# Fitting a nanobody to the strands and loops of ApaG

This site on Protein ApaG, from Gammaproteobacteria, posed a mixed chemical problem. Charged side chains lay beside hydrophobic ones on a surface of strands and loops, so a binder had to cover nonpolar groups while supplying partners for any polar groups it shielded from water. All structures and binding outcomes described here were computed, not measured.

Target sequence: MSDRLPPLQIQVDSEYVEAQSEPQTDHYLFKYTVLMENRSEQFLTLTHRHWKITDGHGKTSEVSGEGVVGQTPKLAPGEIFQYSSSVALSTPIGSMQGFYTLLSDDGQVLQSPIARFRLLNPRSLH

Starting nanobody sequence: QVQLQESGGGLVQPGGSLRLSCAASGFTFSKYIMSWVRQAPGEGREWVSDIYWIKNYTFYADSVKGRFTIARDNVKNTLYLLMDSLKSDDTAVYYCARGSNKGGPQEGEYSHWGQGTQVTVSS

The two are predicted to dock like this:
Amino acid sequence: MSDRLPPLQIQVDSEYVEAQSEPQTDHYLFKYTVLMENRSEQFLTLTHRHWKITDGHGKTSEVSGEGVVGQTPKLAPGEIFQYSSSVALSTPIGSMQGFYTLLSDDGQVLQSPIARFRLLNPRSLH
Amino acid sequence: QVQLQESGGGLVQPGGSLRLSCAASGFTFSKYIMSWVRQAPGEGREWVSDIYWIKNYTFYADSVKGRFTIARDNVKNTLYLLMDSLKSDDTAVYYCARGSNKGGPQEGEYSHWGQGTQVTVSS
């Protein structure tokens, strides 16, 4: 099989949102920002998101759904799309990983992986 | 200067066990996320496990979860990887790496690497 995918190039940054977190009740909110670039030569429509979320206790949960932030963006070759969303954990650290499902203009269903990234409350490090 | 030195690798049969060690010096070991990363022949580096300086926060790649245990000793400045139920797919050079202590992407976040220790699982 081909080792090349018509993937989005995906970068994710995260930050702890102290103002909307309640550590005394184990509620820790994180914002993540996804930047994606269509590195293929086709138009790609992002149709579904798939997330695996792991908290500091090792508990995992999965989230799947249509689009991102209410959108199913269609990206021309070389086009960039960026969005932010949030996730709540019961621990001050965790991680996320996943993939997007894409539809190309020629009807192929493709996936682009989202590499694992850390969710981290800076004060938990002290 | 930061130094990381791995040891404990070797040849082992499938189903066997090994304990890897990583001696750290030249930095305040107790304040850093520490990681194990492995590289099989002809392949890229694969993250194996993280341990945070706050106890009991550990993370594992799905391929090793339930079989490997990461641990640290902040008095001896030593990182460990306890490997059980070893399989041929675990054959690799295992590297000790120091993390950047930041949220966000893990790729490219390691500031310093050890020289690696070879683990070979062969019947």

Numbering ran sequentially along each chain, without an antibody scheme. In the starting model, the binder's CDR2 aromatics Y52, Y57 and F59 gathered around target I93, while binder D50 and E109 formed salt bridges with target R118. CDR3 reached the target strand containing V12 and S14. Each design was made from the running best and compared with it.

## The surroundings of target R118 and L120

K102Q, in CDR3, gave a large predicted loss. The lysine had only grazed target R118 and L120, yet with glutamine the binder could not be placed reliably. Such sparse contacts did not explain the result.

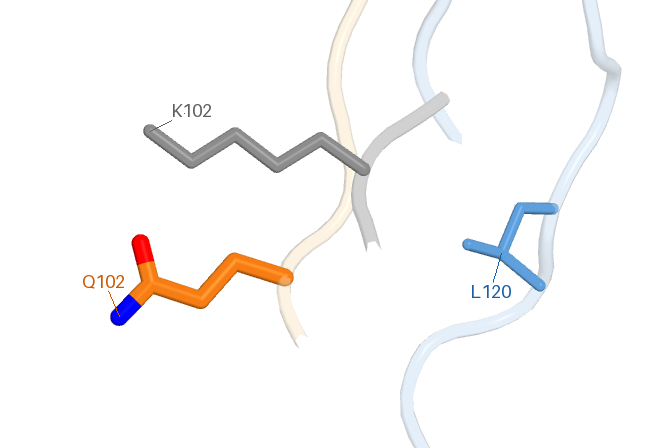
K102Q laid onto the earlier pose near target L120, with the old side chain gray, the new one orange and the target blue. These views use one predicted model apiece and draw its polar contacts as dashes; the discussion ignores those that don't recur across predictions.

A large predicted loss followed N101W, one position earlier in CDR3. Asparagine had made marginal contact with target L120 and L125, and the tryptophan design had no dependable pose. A bulky indole may have been hard for the loop to accommodate, despite the leucines nearby.

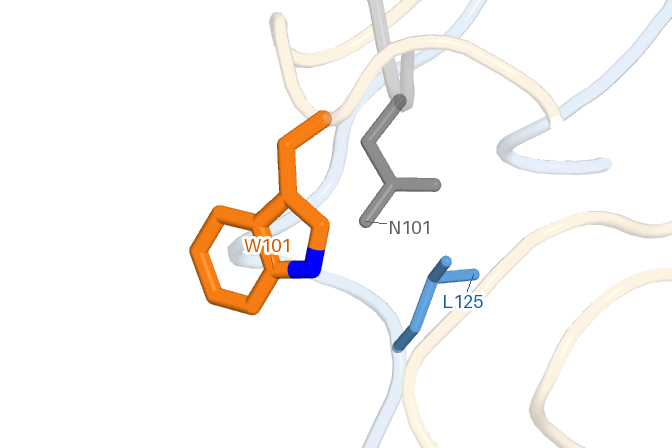
N101W beside target L125.

I33L, in CDR1, produced a predicted gain and became the running best. Both isomers rested against target R118, but binder Y110 now hydrogen-bonded to that arginine, while binder Q106 gave up its packing there and its hydrogen bond to target R116. Moving the side-chain branch away from the backbone may have let neighboring groups settle differently around the arginine.

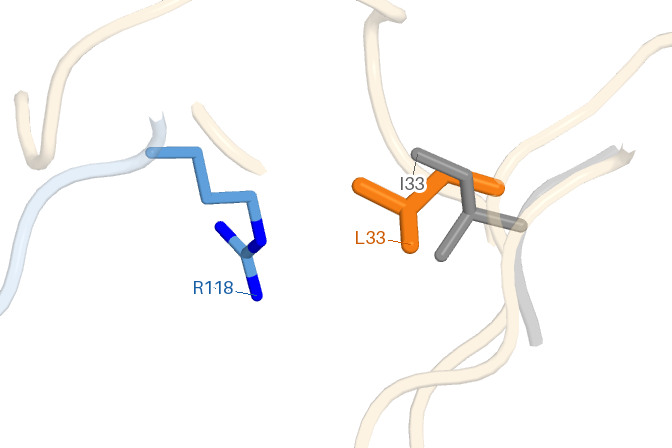
I33L beside target R118.

## The target's I93 patch and neighboring arginines

For Y57L, in CDR2, the outcome was a large predicted loss. Tyrosine had lain across target G56, T91, P92 and I93, whereas leucine yielded no convincing complex. Hydrophobicity alone was apparently no substitute for a broad, flat ring.

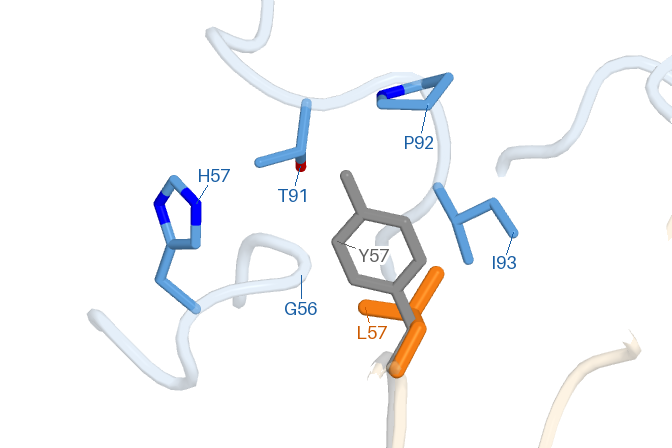
Y57L laid onto the earlier pose, with target G56, H57, T91, P92 and I93.

D50Y, also in CDR2, brought a large predicted loss. Aspartate had formed a salt bridge with target R118, and with tyrosine the binding mode became uncertain. Removing the arginine's charge partner and adding bulk could both have contributed.

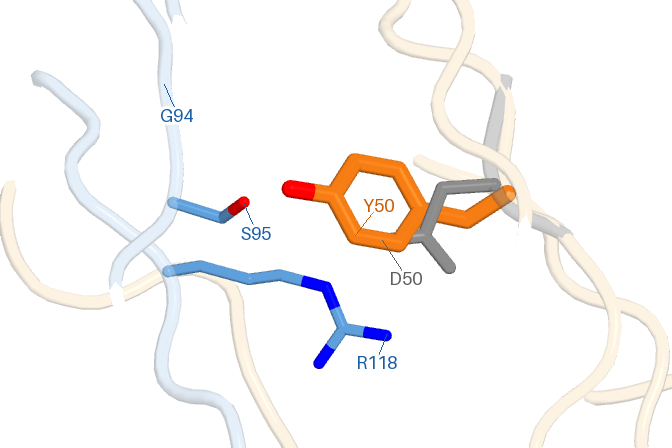
D50Y overlaid on the earlier pose near target G94, S95 and R118.

The CDR2 replacement Y52V led to a large predicted loss. The ring had pressed against target I93, but no reliable arrangement emerged with valine. This short, branched side chain probably could not fill the same space.

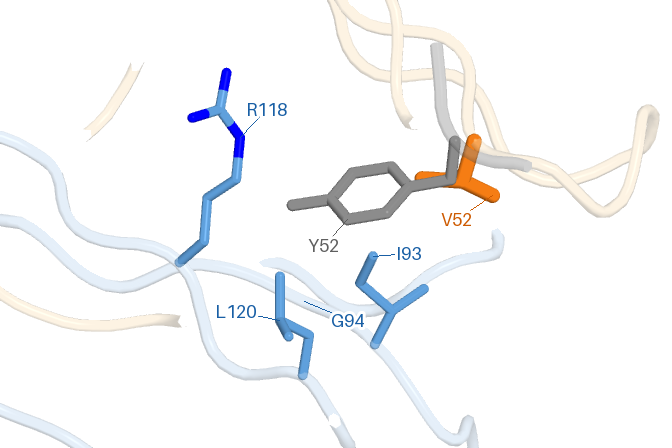
Y52V among target I93, G94, R118 and L120.

S35D, in CDR1, came out as a predicted loss. Serine had scarcely reached target R118. Aspartate formed a salt bridge with it, but binder Y110 lost its hydrogen bond to the same residue. Since the arginine already had an acidic partner, another carboxylate may not have repaid the cost of leaving water.

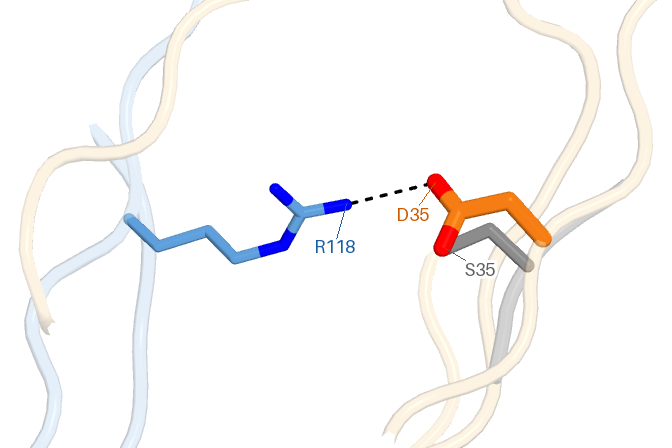
S35D next to target R118.

With Y52F, back in CDR2, the model returned a predicted loss. Phenylalanine preserved the packing against target I93 and added target L120, and a close approach between like charges, binder K65 and target K52, disappeared. These seemingly helpful changes did not explain the outcome. The missing hydroxyl, which had bonded to target R118 in the starting model, may have mattered. Together with the larger loss for valine, this suggested roles for both ring and hydroxyl.

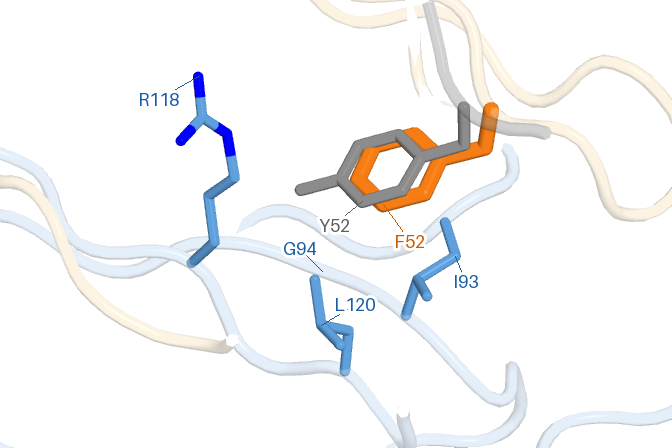
Y52F with target I93, G94, R118 and L120.

Q106W, in CDR3, resulted in a predicted loss. Glutamine had brushed target V12 and D13 in the running best, and tryptophan merely skimmed target R116. The larger side chain apparently found no surface against which to bury itself.

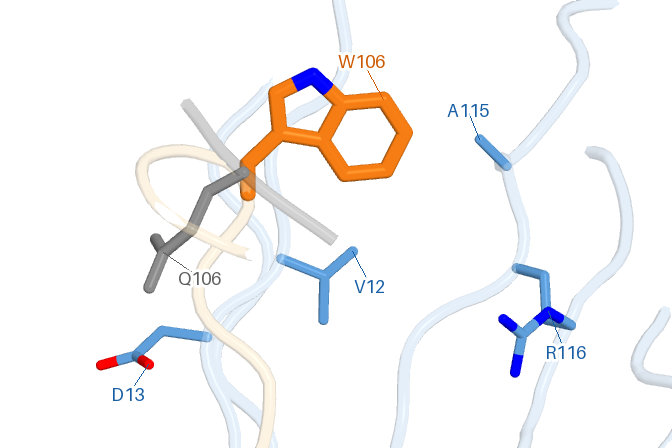
Q106W near target V12, D13, A115 and R116.

A large predicted loss accompanied Y57R in CDR2. Tyrosine's contacts with target G56 and T91 through I93 gave way to an uncertain pose. Neither flexible, charged arginine nor aliphatic leucine had stood in for it, consistent with a patch that suited an aromatic face.

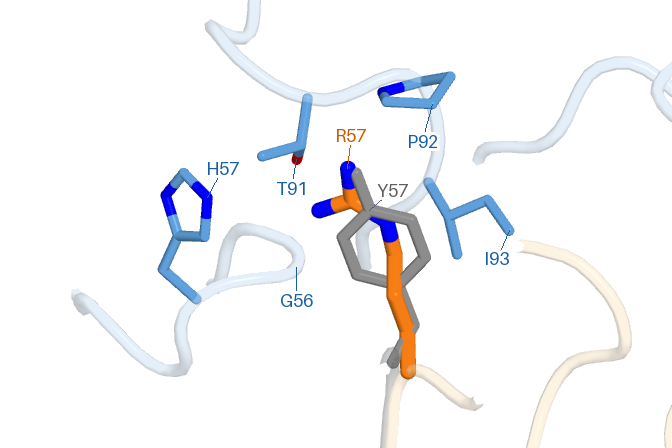
Y57R superimposed on the earlier pose, with target G56, H57, T91, P92 and I93.

## The target strands bearing V12 and R118

G104H, in CDR3, gave a predicted loss. Glycine's backbone had hydrogen-bonded to target S14 and to the backbone of target R118, whereas histidine kept only a glancing contact with S14. Glycine's small size or conformational freedom probably allowed that close approach.

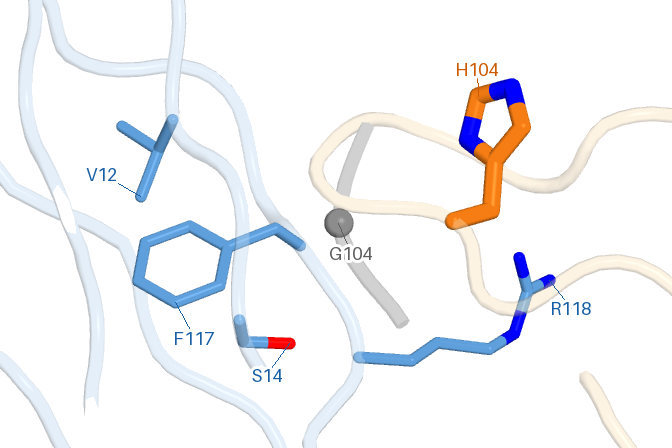
G104H with target V12, S14, F117 and R118.

The CDR3 replacement S100T yielded a predicted gain, making I33L/S100T the running best. Neither serine nor threonine held a steady contact with the target. Elsewhere, binder Q106 gained packing and a hydrogen bond with target R116, and binder K65 no longer sat close to target K52. The effect seemed indirect, perhaps because the branched threonine restricted the loop's shape.

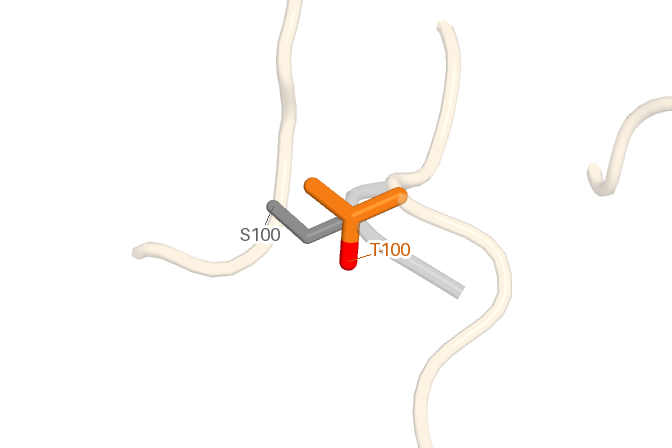
S100T, with no target residue close enough to be drawn.

L33I, restoring the original CDR1 residue, caused a large predicted loss, so leucine stayed. Either side chain lay against target R118. With isoleucine, binder S35 gained a hydrogen bond to that arginine and binder E109 a salt bridge to target R116. However, hydrogen bonds vanished from binder Y52 to target R118, binder W53 to the target S124 backbone, and binder Q106 to target R116. Leucine was thus favored with or without S100T, plausibly through its influence on the surrounding polar network.

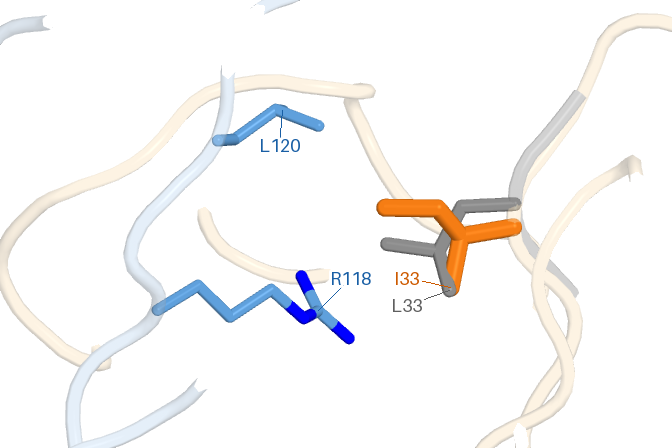
L33I beside target R118 and L120.

For G104L, in CDR3, the result was a large predicted loss. Glycine's backbone bonds to target S14 and R118 were exchanged for faint contacts with target D13 and S14, and binder Q106 lost its hold on target R116. As with histidine, adding a side chain appeared to keep the backbones apart.

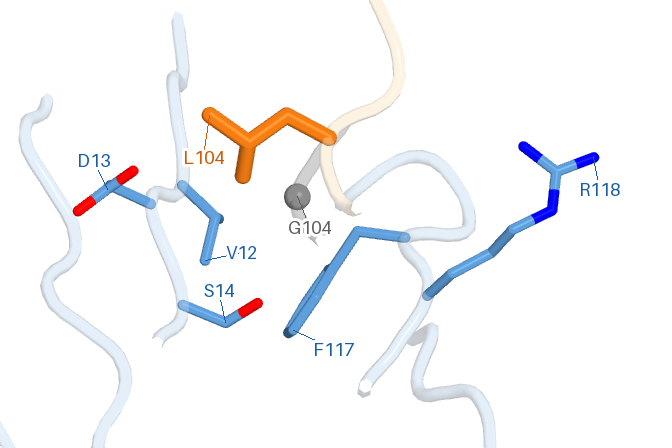
G104L with target V12, D13, S14, F117 and R118.

P105N, next along CDR3, brought a predicted gain and joined the running best. Proline had simply leaned on target V12. Asparagine made a backbone-to-backbone hydrogen bond with that valine, bonded through its side chain to the backbones of target V12 and A115, and packed against target F117. Unlike proline, asparagine offered a backbone NH and a side-chain amide, which probably suited the exposed target backbone.

Elsewhere, binder F59 reached target S95 and binder E109 paired with target R116. Binder Y52 lost its hydrogen bond to target R118, and binder Q106 its contacts with target R116.

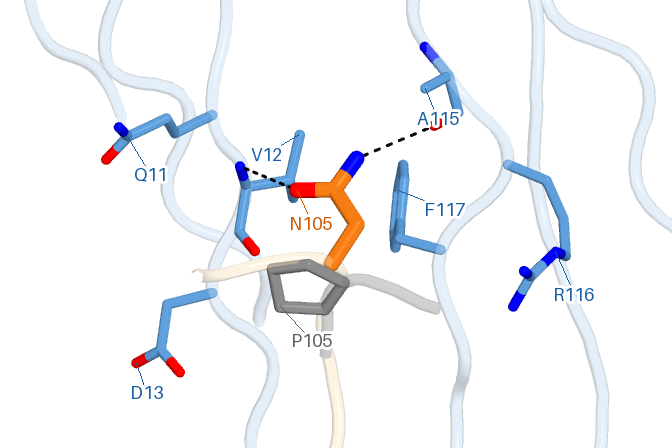
P105N among target Q11, V12, D13, A115, R116 and F117.

## The interface as a whole

The best design overall carried I33L/S100T/P105N. It showed a large predicted gain over the start and a confidently modelled interface.

Final nanobody sequence: QVQLQESGGGLVQPGGSLRLSCAASGFTFSKYLMSWVRQAPGEGREWVSDIYWIKNYTFYADSVKGRFTIARDNVKNTLYLLMDSLKSDDTAVYYCARGTNKGGNQEGEYSHWGQGTQVTVSS

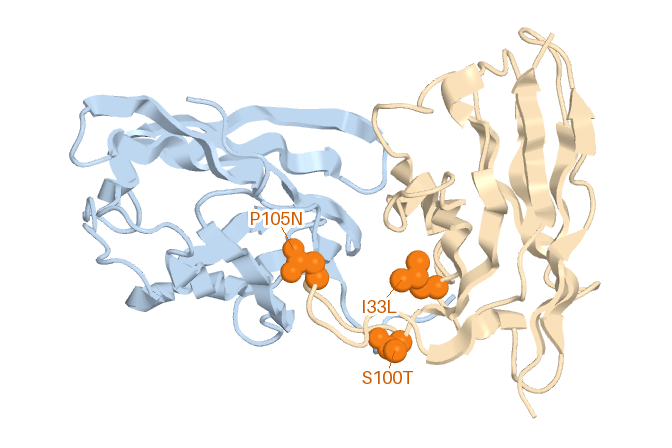
The final complex, with the target pale blue, the binder pale orange and the side chains changed by I33L/S100T/P105N as orange spheres.

The predictions favored aromatic cover for the target's I93 patch, specifically tyrosines at binder positions 52 and 57. Around target R118, they favored leucine at binder position 33 and aspartate at 50. Binder W47, W53, I54, F59, D62, E109 and Y110 also lined the modelled interface, although no replacement tested them. In CDR3, the preference was for backbone recognition, with glycine at 104 and asparagine at 105, and for threonine at 100, away from the target.

The changes to avoid, by these predictions, were stripping the binder's tested tyrosines of ring or hydroxyl, adding an acid at 35, introducing bulk at 50, 101, 104 or 106, and exchanging K102 for glutamine. The favored binder combined flat rings on the nonpolar patch, polar partners for the arginines and a loop able to hydrogen-bond directly to the target's backbone.